Review of a nanobody interface on a Roadblock/LAMTOR2 domain-containing protein

An arginine stands out on this site: a long, positively charged side chain on a helix whose neighbors are mostly greasy. A binder here has to cover the apolar surface and still give that charge a partner. The target is a Roadblock/LAMTOR2 domain-containing protein from Geobacteraceae, and the sequence used may be only one of its domains. The binder is a nanobody. Every structure and every outcome described below was computed, and no experiment has checked any of them.

Target sequence: MPFKRILTELVDAVPGATGAILVDWEGEAVEQFCHFDEFEMKVIGAHKGIILTRLRELHDGLQLGELEDFMITAGNQKHLVAPVGPEYFLVMTMERSALSGLAQRMARLAVDQLKKEIC

Starting nanobody: QVQLQESGGGLVQAGGSLRLSCTTSGLTSGILYISWFRQAPGEEREFVGAIFISDDGTDYADSVKGRFTISRDNAKNTFYLQMNSLKTEDTAVYYCAAVRRLSSDTFTLRYYWGQGTQVTVSS

Numbering is sequential along each chain, so the two proteins share some residue numbers. The arginine is target R105. In the starting model, the binder's D55 formed a salt bridge with it and the binder's F52 packed against it and target L102. The site spans two helical stretches of the target, one running from R5 to A13 and the other from S100 to K116, with L99 and P15 in loops beside them. CDR1 contributed L32 and Y33, and framework residue F47 covered P15, L99 and L102. In CDR3, F107 was the centerpiece, lying against I6, E9, L10, L109, A110 and Q113 of the target. This design was the first baseline.

The first variant carried D59S, in CDR2. For binding to the target, D59S was predicted to be very harmful, and the baseline stayed as it was. In the baseline, D59 packed on target L99 and hydrogen-bonded to the backbone of G101 and L102. The model could not place the serine variant reliably, so its contacts cannot be read. A likely reason is that serine, shorter and uncharged, could not replace what the aspartate did there.

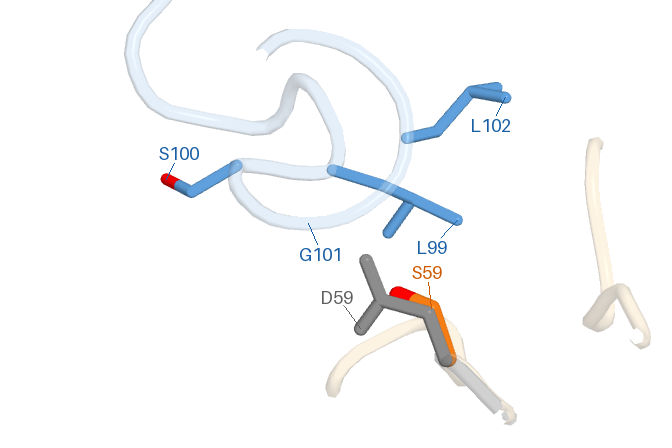
Close-up of D59S laid onto the earlier design's pose, with the old side chain in gray, the new one in orange and target residues L99, S100, G101 and L102 in blue. Here and below, any dashes link polar atoms that lie close in one sampled model; the description keeps to bonds found in a majority of the models.

The next variant combined D105R and T106S, neighbors in CDR3. With both made, recognition of the target was predicted to deteriorate severely, and neither was kept. D105 had made a hydrogen bond to target Q113 through its own backbone, while T106 only grazed R5 and Q113. No trustworthy placement came out for the variant. Reversing the charge at 105 while adding a much longer side chain may have been disruptive, but this pair alone could not assign the blame.

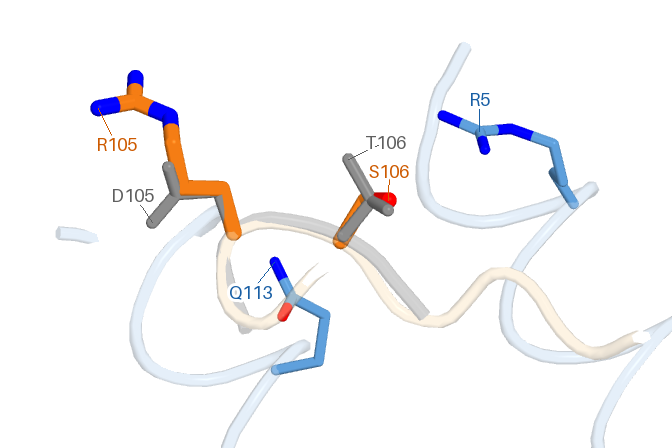
Close-up of D105R and T106S, with target residues R5 and Q113.

Y33K, in CDR1, was then paired with L109F, in CDR3. Benchmarked against the baseline, this variant ranked far lower for predicted binding and was dropped. Y33 had hydrogen-bonded to the backbone of target A13 and packed on L102 and M106; the binder's L109 had only light contact with E9, A13 and M106. The new contacts could not be modelled with confidence. Lysine lacks tyrosine's aromatic ring and brings a charge to apolar neighbors, which may explain part of the loss, though L109F was not separated from it.

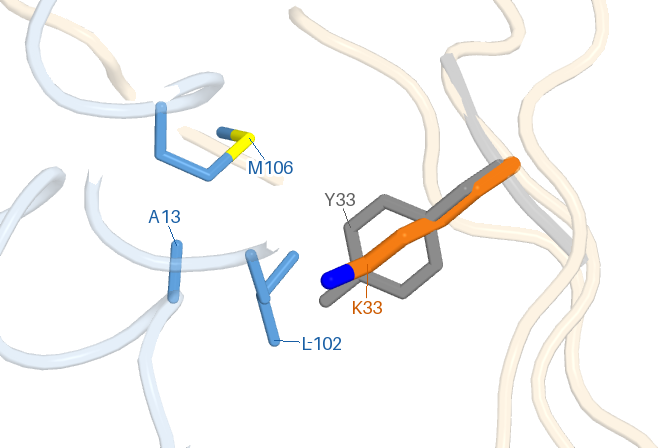
Close-up of Y33K laid onto the earlier design's pose, with target residues A13, L102 and M106.

T106S returned, this time with R110K, also in CDR3. In this binder, the pair was predicted to leave binding about unchanged, and the baseline was retained. S106 touched R5 and Q113 as lightly as T106 had, and position 110 had no lasting contact with the target before or after. Both swaps were conservative, keeping a small hydroxyl side chain at one position and a positive charge at the other. The result also shifted suspicion for the earlier pair toward D105R, without proving it.

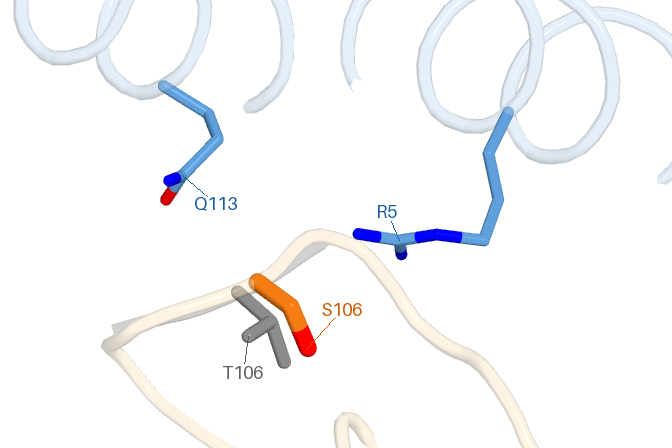
Close-up of T106S, with target residues R5 and Q113.

Another CDR3 pair followed, S104F and L109V. It yielded a binder predicted to grip the target far less firmly than the baseline, so it was not carried forward. S104 had reached K116 with a backbone hydrogen bond, and L109 had lightly touched E9, A13 and M106. The variant's pose was too uncertain to show what became of either. Phenylalanine is much bulkier than serine and valine is shorter than leucine; either change could have contributed, and the test did not divide them.

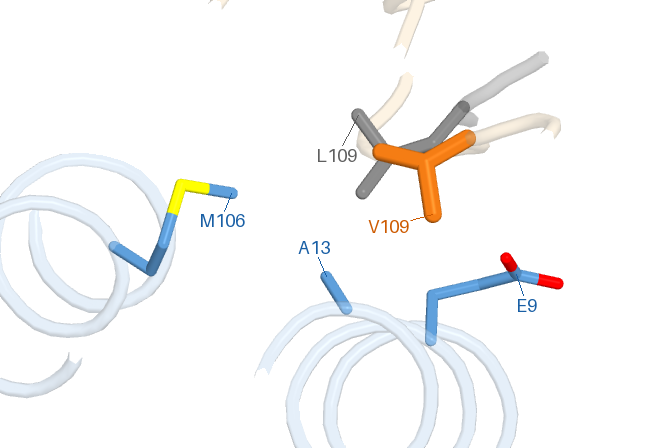
Close-up of L109V, with target residues E9, A13 and M106.

T106F was tried alone. Its computed ranking fell well below the baseline, which therefore stood. Threonine had made only slight contact with R5 and Q113, and the model gave no dependable position for the phenylalanine. Since serine had been tolerated here alongside R110K, size is the likelier problem: a large aromatic side chain probably did not fit where a small one had sat.

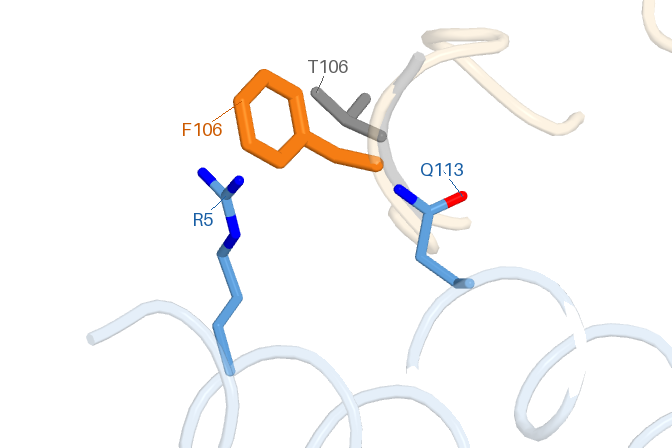
Close-up of T106F, with target residues R5 and Q113.

The next variant joined F107M to L109K. For binding to the target, the combination was predicted to be very harmful, and it was set aside. F107 had the broadest apolar contact in the interface, plus a backbone hydrogen bond to R5, while L109 sat lightly near E9, A13 and M106. The variant had no reliable pose. Methionine gave up an aromatic ring and lysine introduced a charge, and at this stage either could have been responsible.

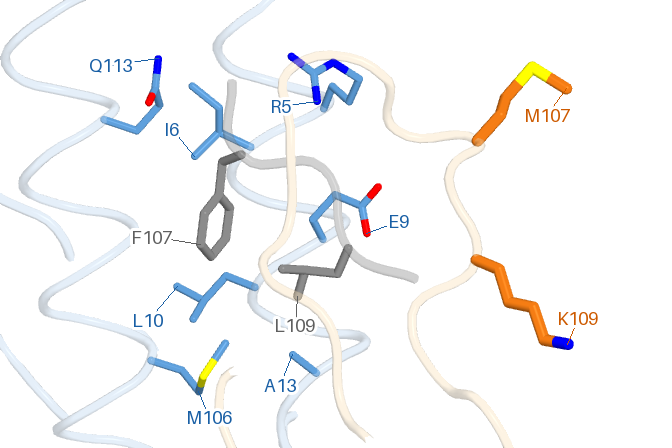
Close-up of F107M and L109K laid onto the earlier design's pose, with target residues R5, I6, E9, L10, A13, M106 and Q113.

T106S was then combined with Y111R, near the end of CDR3. With both made, recognition of the target was predicted to improve, and this variant became the new baseline. Y111 had hydrogen-bonded to the backbone of A13; R111 instead lay in light contact with D12 and A13, while S106 still grazed R5 and Q113. A positive charge near acidic D12 is a plausible source of the gain. T106S had made little difference before, which points toward Y111R, but the pair was not split.

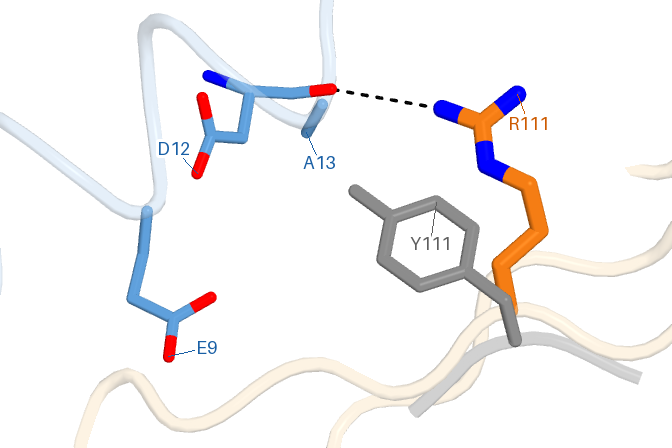
Close-up of Y111R, with target residues E9, D12 and A13.

V99L, at the start of CDR3, was made on that new baseline. Benchmarked against it, the variant ranked higher for predicted binding, and it became the baseline in turn. V99 had no lasting contact with the target, whereas L99 packed on A13 and M106. The longer apolar side chain probably helped by covering more of this greasy patch.

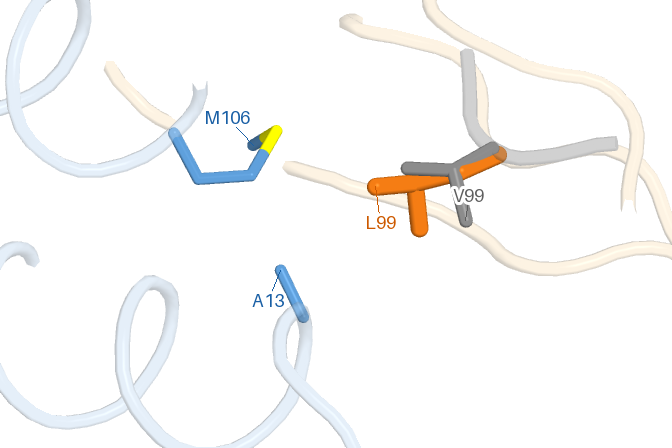
Close-up of V99L, with target residues A13 and M106.

F52L changed the CDR2 residue beside the arginine. In this binder, F52L was predicted to reduce binding, a plain loss though not among the most severe, and F52 was kept. The phenylalanine had packed on both L102 and R105; the leucine kept only R105. The smaller, non-aromatic side chain likely covered too little of the surface.

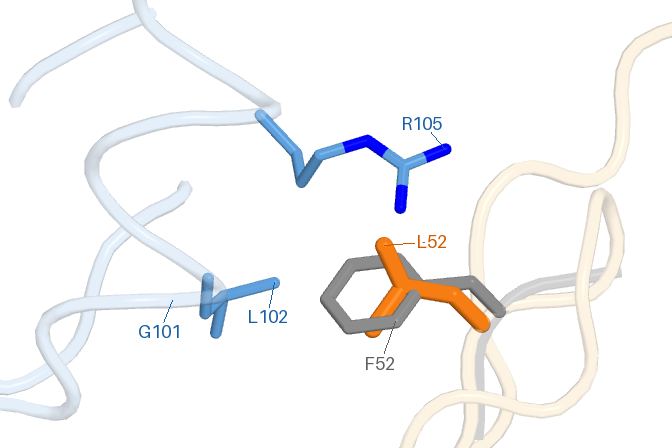
Close-up of F52L, with target residues G101, L102 and R105.

Y33L and R111N were made together. They yielded a binder predicted to grip the target far less firmly than the baseline, which was left unchanged. Y33 went from a hydrogen bond to A13's backbone and packing on L102 and M106 to a leucine that merely brushed those last two. R111, which by now hydrogen-bonded to the backbone of D12, gave way to an asparagine without lasting contact. The binder's L32 also lost M106, and its L99 lost A13, while R101 came close to K116, placing like charges together. Lost contacts at both mutated positions fit the result, but their shares are unknown.

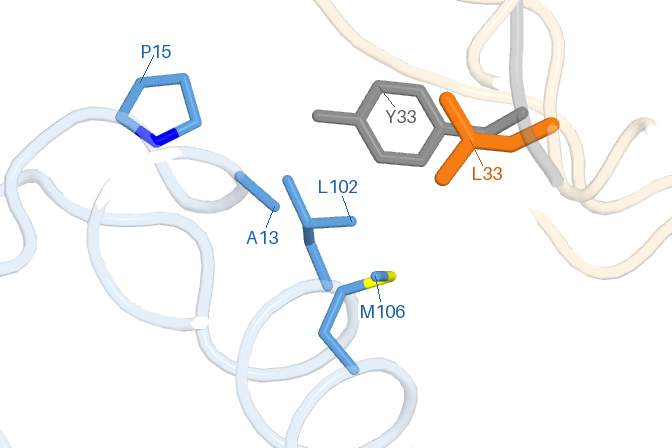
Close-up of Y33L, with target residues A13, P15, L102 and M106.

L109K was next tested by itself. The model placed it far below the baseline, and L109 remained. In the baseline, L109 packed on E9; the lysine had no trustworthy pose. Opposite charges might have suggested an attraction to E9, so the contacts do not explain the drop. One possibility is that a charge was costly close to apolar A13 and M106. This also showed that lysine at 109 could be severely damaging without F107M, whose own effect stayed unknown.

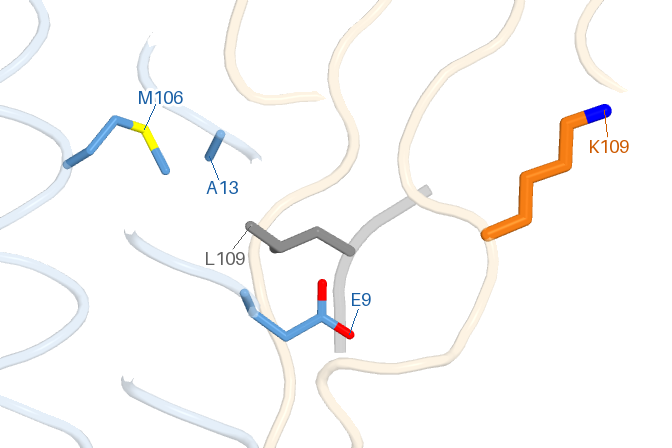
Close-up of L109K laid onto the earlier design's pose, with target residues E9, A13 and M106.

At the same position, L109Y came next. For binding to the target, L109Y was predicted to be nearly inconsequential, and the baseline did not change. Y109 packed on E9, A13 and M106 and added a backbone hydrogen bond to E9, while F52 gained contact with M106. Against that, D105 lost its backbone hydrogen bond to Q113 and F107 lost L10. These gains and losses may have offset one another.

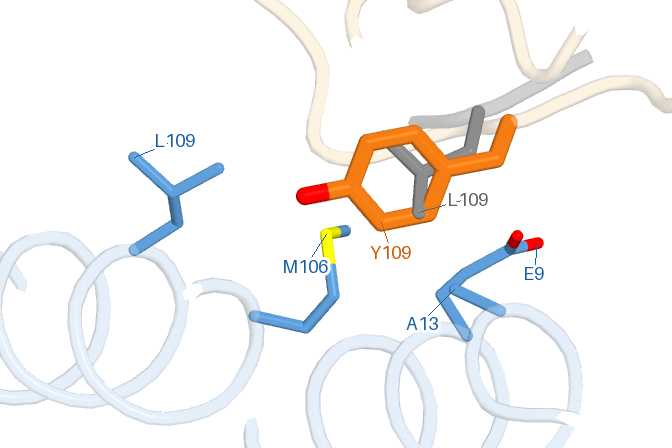
Close-up of L109Y, with target residues E9, A13, M106 and L109.

S104N followed, in CDR3. With this mutation, recognition of the target was predicted to continue about as before, and S104 was kept. Both side chains made only marginal contact with Q113 and K116. R111 lost its hydrogen bond to D12's backbone, yet the ranking hardly moved, and the contacts do not say why.

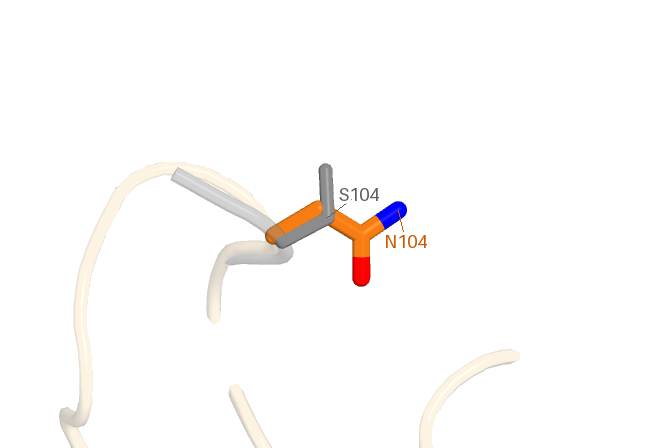
Close-up of S104N, where no target residue is close enough to be drawn.

The last variant combined I53T, in CDR2, with S106T. Benchmarked against the baseline, it ranked about equal for predicted binding, and neither mutation was adopted. Position 53 had no steady contact with the target in either form. S106 had brushed Q113, and T106 brushed both R5 and Q113. Small side chains again seemed interchangeable at 106, which strengthens the case that Y111R supplied the earlier gain.

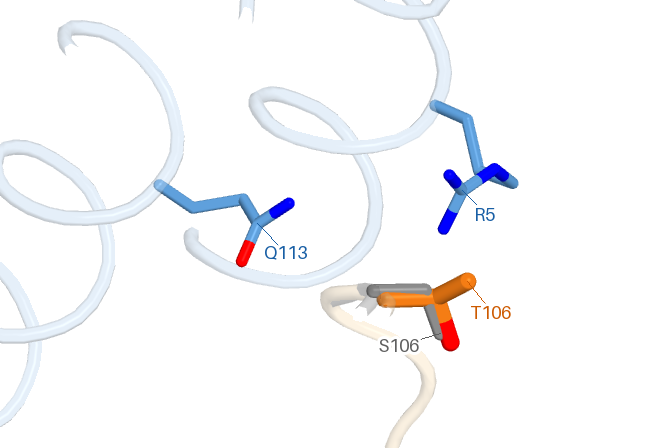
Close-up of S106T, with target residues R5 and Q113.

The best design overall was therefore the start plus T106S, Y111R and V99L. It was predicted to bind far better than the starting nanobody, with moderate confidence in its modelled interface.

Final nanobody: QVQLQESGGGLVQAGGSLRLSCTTSGLTSGILYISWFRQAPGEEREFVGAIFISDDGTDYADSVKGRFTISRDNAKNTFYLQMNSLKTEDTAVYYCAALRRLSSDSFTLRRYWGQGTQVTVSS

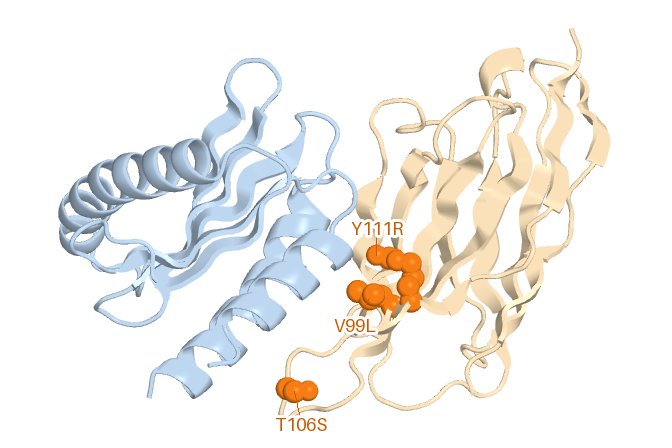
The whole final complex, with the target in pale blue, the binder in pale orange and the side chains that differ from the start as orange spheres.

The predictions favor a binder that covers the target's apolar surface around L102, M106 and L109 and meets the polar groups at its edges. F52 should stay aromatic, and D59 should stay an aspartate, since serine failed there. Y33 is best left alone: lysine and leucine both came with large losses, though each had a partner mutation. F107 has the widest contact, but its one replacement was tested only alongside L109K, so its importance is inferred. Position 99 favors leucine over valine. Position 109 accepts leucine or tyrosine but not lysine. Position 111 appears to favor arginine near D12, with some doubt because it arrived with T106S. Position 106 wants a small side chain, and 104 tolerates serine or asparagine. The main things to avoid are a bulky aromatic at 106, a lysine at 109 and, more tentatively, a charge reversal at D105. The D55 salt bridge to target R105 was never varied, but it gives that arginine its charged partner and is worth preserving.